# Tuning a minibinder against a Rhizobium DUF86 protein

The target is a DUF86 domain-containing protein from an unclassified Rhizobium, or possibly one domain of it. Its site is a stretch of helices and connecting loops, where a 93-residue minibinder sits.

Target sequence: MSASKAPLLRLRHIRDELDWILPTFHDVSFESFAADIVQIRAAERGLLIISEAAKALPIDMLDSYPQIEWHAVRSIGNLLRHEYERVEPRTLWRTVTVSLPRLSVVIDKMLADQAG

Starting binder: DEAEELLEDLERAARSGGPLSALLARFAYGVTDEFDDLDEIERLLAAMRINHEHLKEQAERDGDPDDIAAAEHQRRQIERMERRRERLRREAR

Co-folded model of the target and the binder:
Amino acid sequence: MSASKAPLLRLRHIRDELDWILPTFHDVSFESFAADIVQIRAAERGLLIISEAAKALPIDMLDSYPQIEWHAVRSIGNLLRHEYERVEPRTLWRTVTVSLPRLSVVIDKMLADQAG
Amino acid sequence: DEAEELLEDLERAARSGGPLSALLARFAYGVTDEFDDLDEIERLLAAMRINHEHLKEQAERDGDPDDIAAAEHQRRQIERMERRRERLRREAR
């Protein structure tokens, strides 16, 4: 696979994760989320995969989509691997129920732009 | 209403969390120019400074360019918000 296809592959990896995350956490209350370790771990795993894929995207591409704080997205994985036990549950819940839907819109735009 | 909810979430993340919660708060909430009240801006600045310290400590610990950039971005947002606070103070006079 040539280097010219790598951004498209990474965007598809993010899309794939969002495709299960968004319906999984749709309408999930904070109370239900915080009481369910399986949901917390799933959210953390999905964020890790998204973060790792975002680290592989060219930074000049990401600069064209400034509505997303890409350095934060790219940094999440570093912390999840080392300090995930310190995750504040409401912040995690809001990430998957509010911010990932916003990211999804931007990822779809990026995919469309890449497809030409 | 949405602004107050966001501010409460940011304050909780700053008080209760470490570097990961600070980073997630920046991603999750996308702190922007939605705040135009001095009391809100003071609360936001207090939370941003705590989060900035967490992000700085993490960047110093691992040297990762993305962690360094995240901490620097938070510093710049604090400075921008401080300038807004000063402008609003003058206008309130």

All structures and outcomes here are computed, not measured, so read every effect on binding as a prediction. Each step changes the binder and is compared with the best design so far.

## Step 1: aspartate 67 to lysine

How does this charge reversal in helix 4 fare?

Result: The calculation strongly disfavors it. Asp67 hydrogen-bonds to target Ser75 and Asn78, while the variant finds no reliable pose. A long, positive side chain probably cannot replace this short hydrogen-bond acceptor.

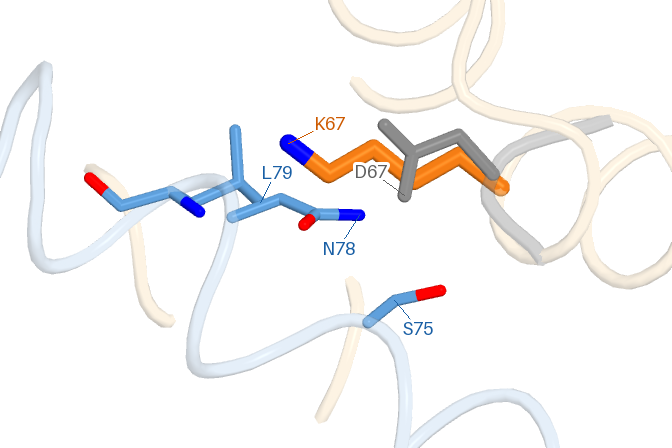
Aspartate 67 to lysine, overlaid on the earlier pose near target Ser75, Asn78 and Leu79, with the old side chain gray, the new orange and the target blue. Throughout, dashed lines are the polar contacts of just the one model drawn; a bond that most other predictions lack is treated as absent in the text.

## Step 2: leucine 24 to alanine, alanine 25 to aspartate

What happens when these helix 2 neighbors change?

Result: The pair scores far below the start. Leu24 rests against target Ile76 and Ala25 grazes target Thr91, but the variant's placement is uncertain. Either replacement could be responsible.

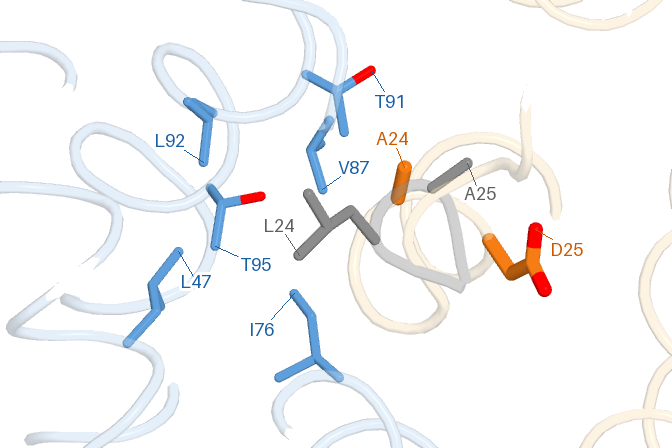
Leucine 24 to alanine and alanine 25 to aspartate, near target Ile76, Val87 and Thr91.

## Step 3: leucine 24 to alanine

What does this helix 2 replacement do alone?

Result: It is expected to give a weaker binder. Alanine loses target Ile76 and only brushes Thr91, suggesting that this greasy patch needs a larger hydrophobic group. The milder drop implies that Asp25 adds harm in step 2.

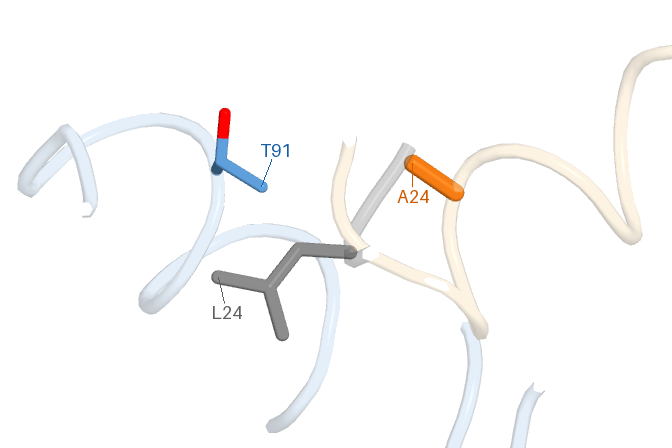
Leucine 24 to alanine beside target Thr91, with the old binder overlaid on the new pose.

## Step 4: serine 21 to asparagine, histidine 73 to tyrosine

How do larger side chains fare in helices 2 and 4?

Result: The calculation favors the pair, and both are carried forward. Asn21 keeps serine's hydrogen bonds to the backbone of target Arg86 and Glu88 and adds packing against Val87 and Glu88. Tyr73 leans on target Glu69, as histidine does. A closer fit may help, but neither replacement can be credited alone.

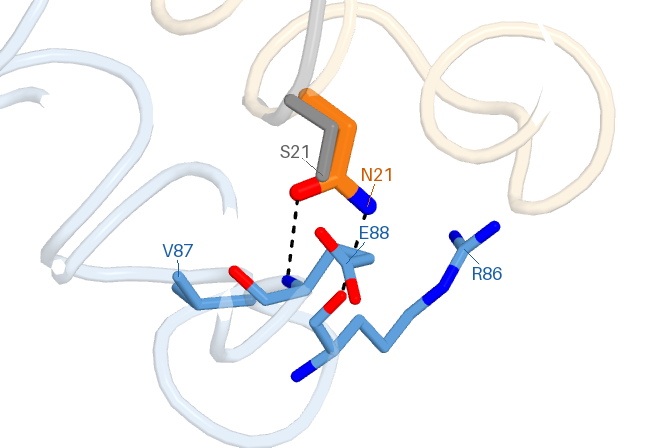
Serine 21 to asparagine beside target Arg86, Val87 and Glu88.

## Step 5: leucine 20 to lysine, aspartate 67 to proline

What follows from a charge in helix 2 and a proline in helix 4?

Result: The complex is predicted to be greatly destabilized. Lys20 keeps leucine's contacts with target Leu79, Leu80 and Val87 and bonds to the backbone of His82 and Glu85, but brings charge into a hydrophobic patch. Pro67 loses the hydrogen bonds to target Ser75 and Asn78. Both changes are plausible costs.

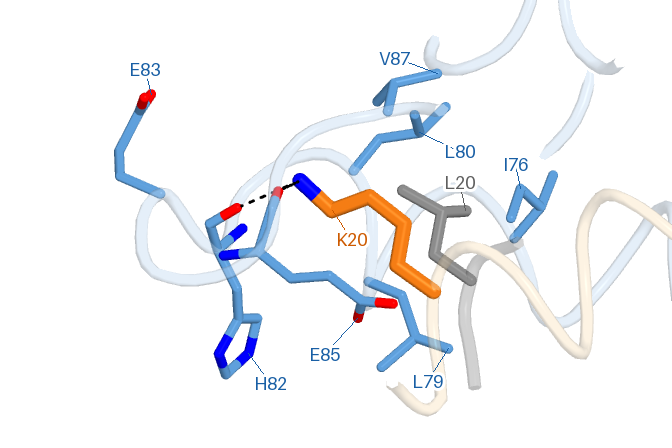
Leucine 20 to lysine among target Leu79, Leu80, His82, Glu85 and Val87.

## Step 6: glutamine 58 to phenylalanine

What does an aromatic ring do in helix 3?

Result: It scores above the best design so far and is kept. Glutamine packs only against target Leu79, whereas phenylalanine also reaches Asn78 and His82. The flat ring probably covers this surface more fully.

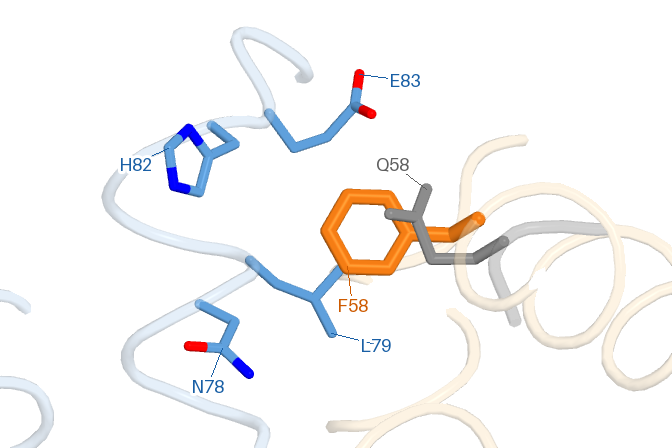
Glutamine 58 to phenylalanine beside target Asn78, Leu79 and His82.

## Step 7: proline 19 to glutamine

How does a flexible side chain fare at the start of helix 2?

Result: The replacement is computed to be unfavorable. Proline touches target Leu79 and Glu83, glutamine only Glu83, and binder Leu20 and Asn21 lose backbone hydrogen bonds to target Glu85. Proline's rigidity may keep these neighbors positioned.

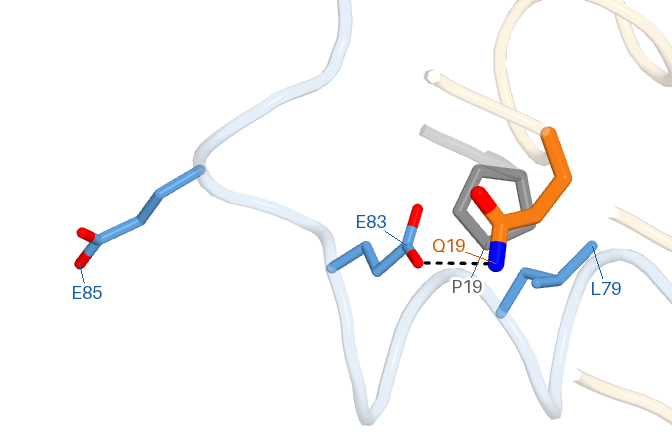
Proline 19 to glutamine near target Leu79, Glu83 and Glu85.

## Step 8: serine 16 to tyrosine, alanine 92 to arginine

What comes of enlarging residues in helix 1 and the tail?

Result: This variant is expected to be a stronger binder, and both replacements stay. Tyr16 packs against target Glu88, which serine only skims, and binder Glu2 gains a salt bridge to target Arg102. Position 92 has no lasting target contact either way. Tyrosine is the likelier contributor, though it is not tested alone.

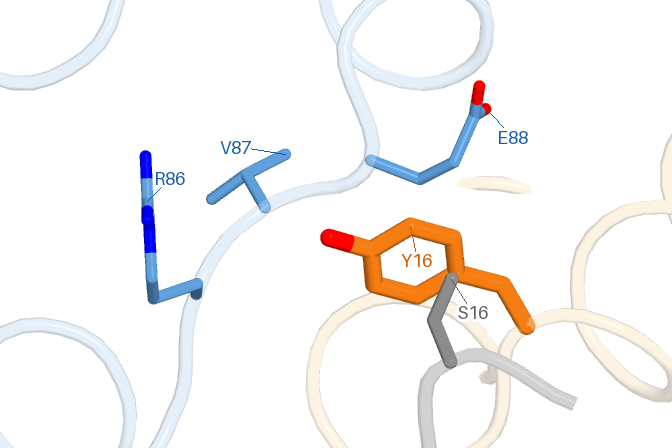
Serine 16 to tyrosine beside target Arg86, Val87 and Glu88.

## Step 9: asparagine 21 to tryptophan, phenylalanine 27 to tryptophan

How do tryptophans fare in helix 2 and the following loop?

Result: They score far below the best design so far. Trp21 touches target Glu88 and Thr91 but gives up the hydrogen bonds to the Arg86 and Glu88 backbone. Trp27 keeps phenylalanine's packing against target Val73, Ile76, Thr95 and Ser99 and adds Leu47 and Leu100, yet loses a backbone bond to Glu69. The extra bulk apparently cannot repay these losses.

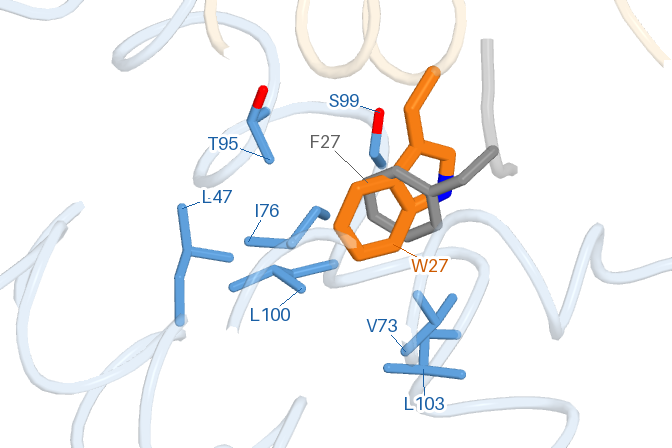
Phenylalanine 27 to tryptophan among target Leu47, Val73, Ile76, Thr95 and Leu100.

## Step 10: glutamate 5 to lysine, tyrosine 29 to glutamate

What do these charge changes in helix 1 and the loop after helix 2 do?

Result: The pair is computed to be highly unfavorable. Glu5 forms salt bridges with target Arg94 and Arg102, while Tyr29 hydrogen-bonds to the first and lies against the second. Lys5 and Glu29 hardly reach them. Charge repulsion and the missing ring may both matter.

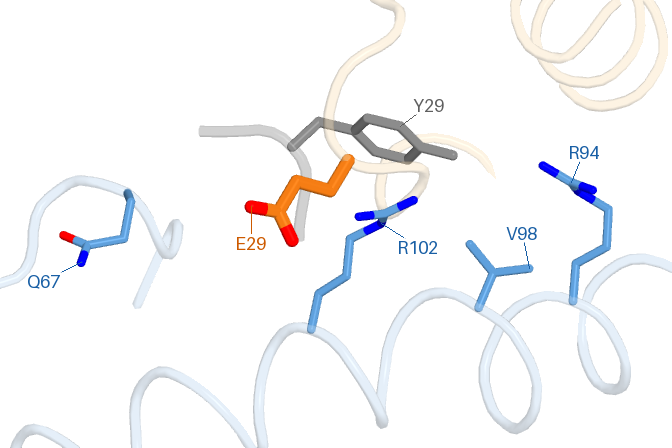
Tyrosine 29 to glutamate near target Arg94, Val98 and Arg102.

## Step 11: phenylalanine 58 to tyrosine

What does a hydroxyl on this helix 3 ring do?

Result: The predicted outcome is about the same, and phenylalanine stays. Tyrosine keeps target Leu79 but loses Asn78 and His82, so those particular contacts cannot fully explain step 6. An aromatic ring against Leu79 may be enough.

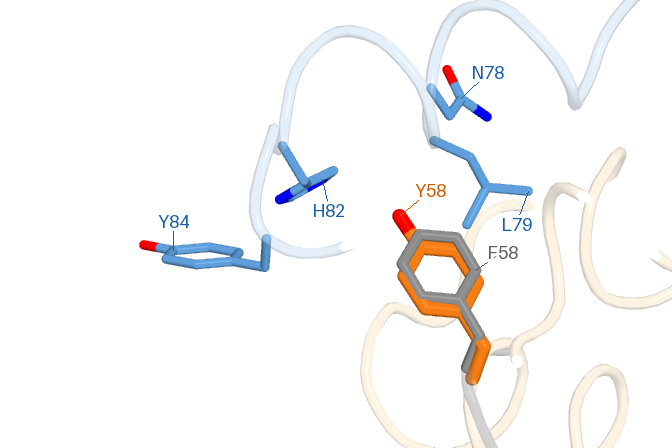
Phenylalanine 58 to tyrosine near target Asn78, Leu79 and His82.

## Step 12: glutamate 5 to glutamine, alanine 25 to serine

How do neutral polar residues fare in helices 1 and 2?

Result: The calculation finds little difference, and neither is adopted. Gln5 loses the salt bridges to target Arg94 and Arg102, while Ser25, like alanine, just grazes target Thr91. Those bridges appear dispensable.

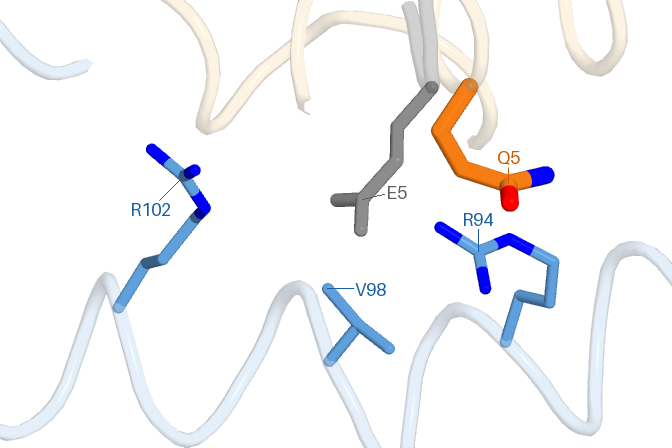
Glutamate 5 to glutamine near target Arg94, Val98 and Arg102.

## Step 13: aspartate 9 to lysine

What does reversing this helix 1 charge do?

Result: A much weaker binder is expected. Asp9 forms a salt bridge with target Arg94, whereas lysine lies against Arg90. Binder Glu2 and Glu5 also lose bridges to target Arg102 and Arg94, respectively. This arginine-rich face probably repels the added positive charge.

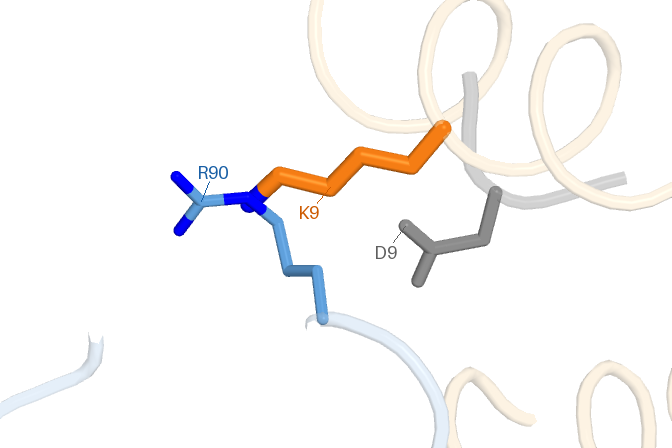
Aspartate 9 to lysine beside target Arg90, with the old binder overlaid on the new pose.

## Step 14: leucine 20 to asparagine, alanine 28 to aspartate

How do polar residues fare in helix 2 and the following loop?

Result: The calculation disfavors them heavily. Asn20 stays against target Leu79 and Val87 but loses Leu80. Asp28 keeps alanine's contacts with target Ser99 and Arg102, adding a hydrogen bond and a salt bridge. As in step 5, losing the hydrophobic leucine may be costly, though neither step isolates it.

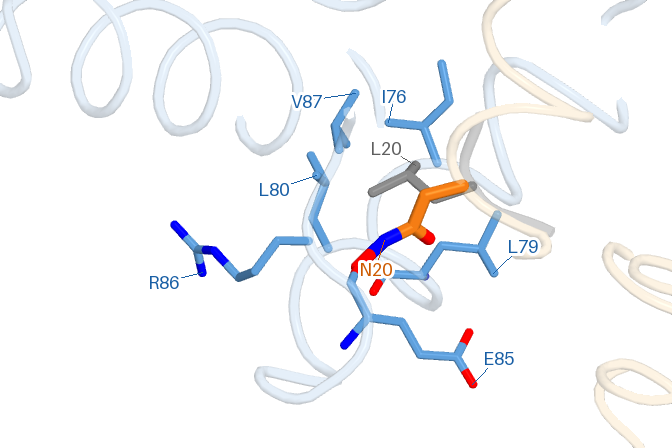
Leucine 20 to asparagine among target Leu79, Leu80, Glu85 and Val87.

## Step 15: arginine 12 to aspartate, arginine 26 to valine

What happens without these arginines in helices 1 and 2?

Result: The variant scores far below the best design so far. Arg12 packs against target Glu88 and Arg90, despite like charges nearby, while Asp12 makes no stable contact. Val26 loses the salt bridge to target Glu69 and only brushes Ala72. Lost reach may outweigh any relief from repulsion.

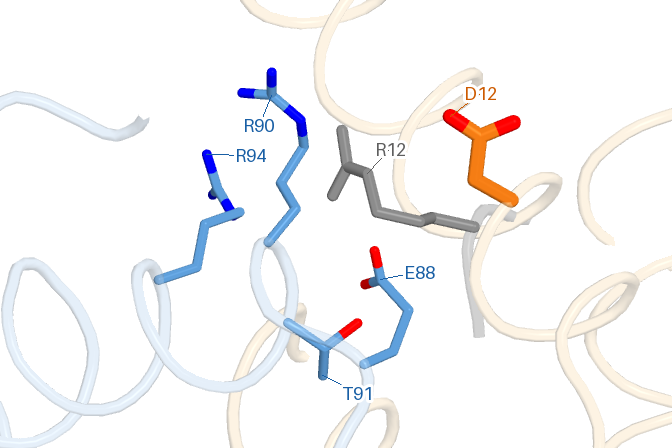
Arginine 12 to aspartate near target Glu88, Arg90 and Arg94.

## Step 16: aspartate 9 to phenylalanine, leucine 24 to glutamine

What does trading polarity between helices 1 and 2 do?

Result: It is predicted to destabilize the complex severely, and the pose shifts. Phe9 touches target Thr91 instead of pairing with Arg94. Gln24 keeps target Ile76 but loses Val87 and Thr91. Both positions also suffer when replaced singly, so both may contribute.

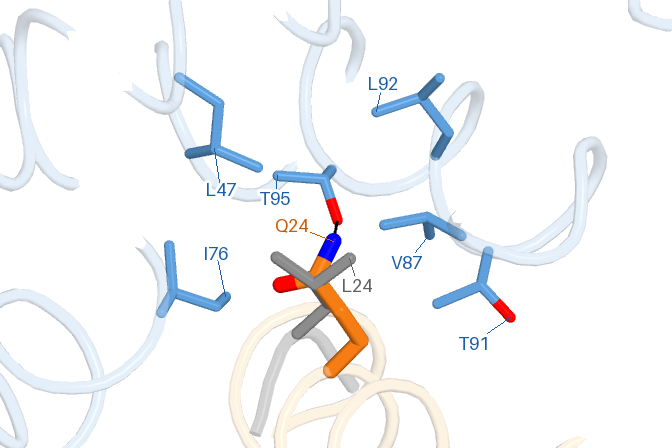
Leucine 24 to glutamine near target Ile76, Val87 and Thr91.

## Step 17: proline 19 to arginine

How does a positive charge fare at the start of helix 2?

Result: It is computed to be very unfavorable. Arginine keeps target Leu79, loses Glu85 and gains a salt bridge to Glu83, while helix 1 loses bridges to target Arg94 and Arg102. Local contacts explain little, but as in step 7, proline's shape may help seat the binder.

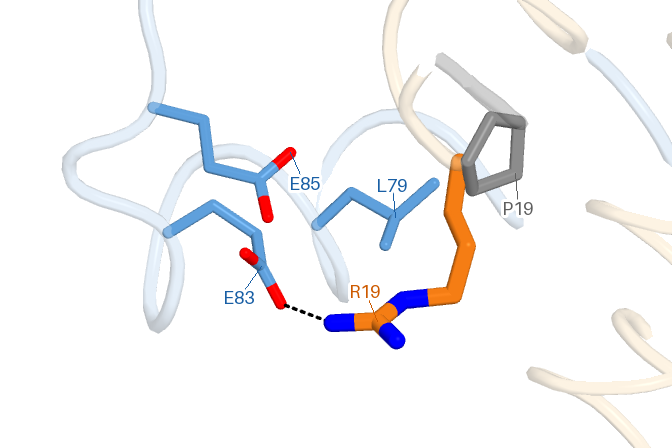
Proline 19 to arginine near target Leu79, Glu83 and Glu85.

## Step 18: tyrosine 29 to phenylalanine, aspartate 66 to valine

What do less polar residues do in the loop after helix 2 and in helix 4?

Result: The pair is expected to make a weaker binder. Phe29 loses tyrosine's hold on target Arg94 and Arg102. Val66 packs against target Lys55, Arg74 and Ser75 but lacks aspartate's hydrogen bond to His71 and salt bridge to Arg74. Either polar loss could explain the decline.

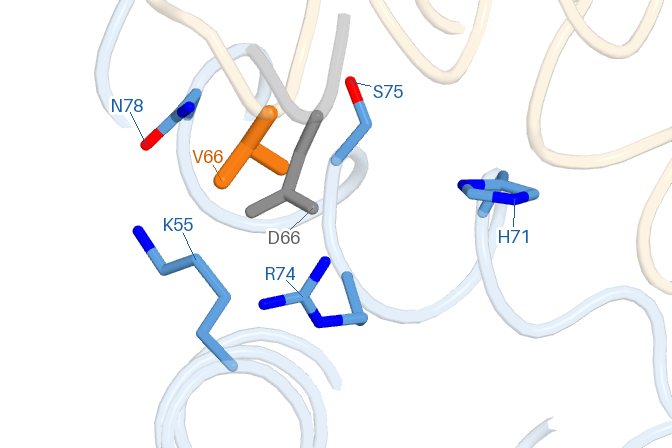
Aspartate 66 to valine near target Lys55, His71, Arg74 and Ser75.

## Step 19: glutamate 5 to glutamine, phenylalanine 58 to tryptophan

How do an amide in helix 1 and a larger ring in helix 3 fare?

Result: They score about level with the best design so far and are not kept. Gln5 trades its salt bridges for a hydrogen bond to target Arg94. Trp58 retains target Leu79 and His82 but loses Asn78. Both positions seem to allow some latitude.

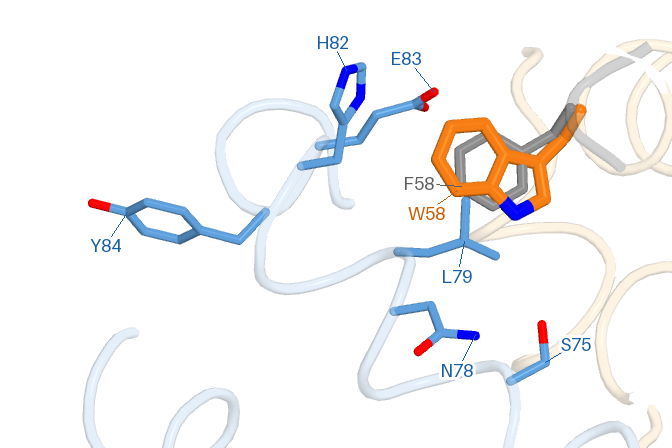
Phenylalanine 58 to tryptophan near target Asn78, Leu79 and His82.

## The overall best design

The step 8 design, carrying Tyr16, Asn21, Phe58, Tyr73 and Arg92, scores far above the start and has a confidently predicted interface.

Final binder: DEAEELLEDLERAARYGGPLNALLARFAYGVTDEFDDLDEIERLLAAMRINHEHLKEFAERDGDPDDIAAAEYQRRQIERMERRRERLRRERR

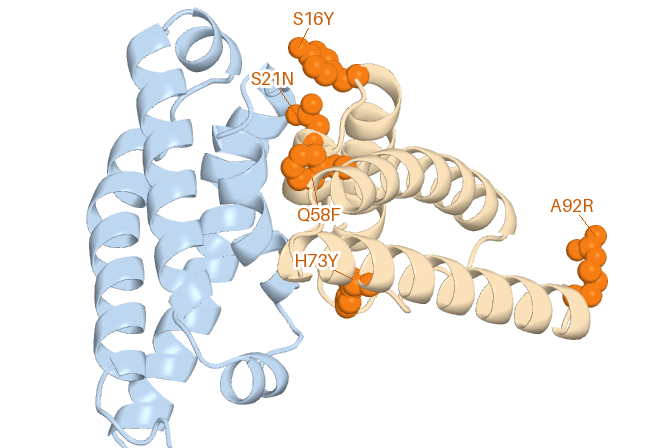
The final complex, with the target pale blue, the binder pale orange and side chains that differ from the start as orange spheres.

## What this target wants

The predictions favor a hydrophobic center, with binder Leu20, Leu23, Leu24 and Phe27 covering the patch around target Ile76, Leu79 and Val87, although only Leu24 is tested alone. They also favor proline at binder position 19 and an aromatic ring at 58, beside target Leu79.

Around that center, they favor binder Asp9 facing target Arg94, Asp67 bonding to target Ser75 and Asn78, and a small polar residue at 21 for the target's loop backbone. Paired replacements give more tentative support to binder Arg12, Tyr16, Arg26, Tyr29, Asp66 and Tyr73, and suggest that position 5 accepts glutamate or glutamine.

The calculations argue against lysine at binder positions 9 and 67, smaller or polar residues in the hydrophobic center, and giving up backbone hydrogen bonds for bulk. A new salt bridge does not by itself promise a better predicted binder.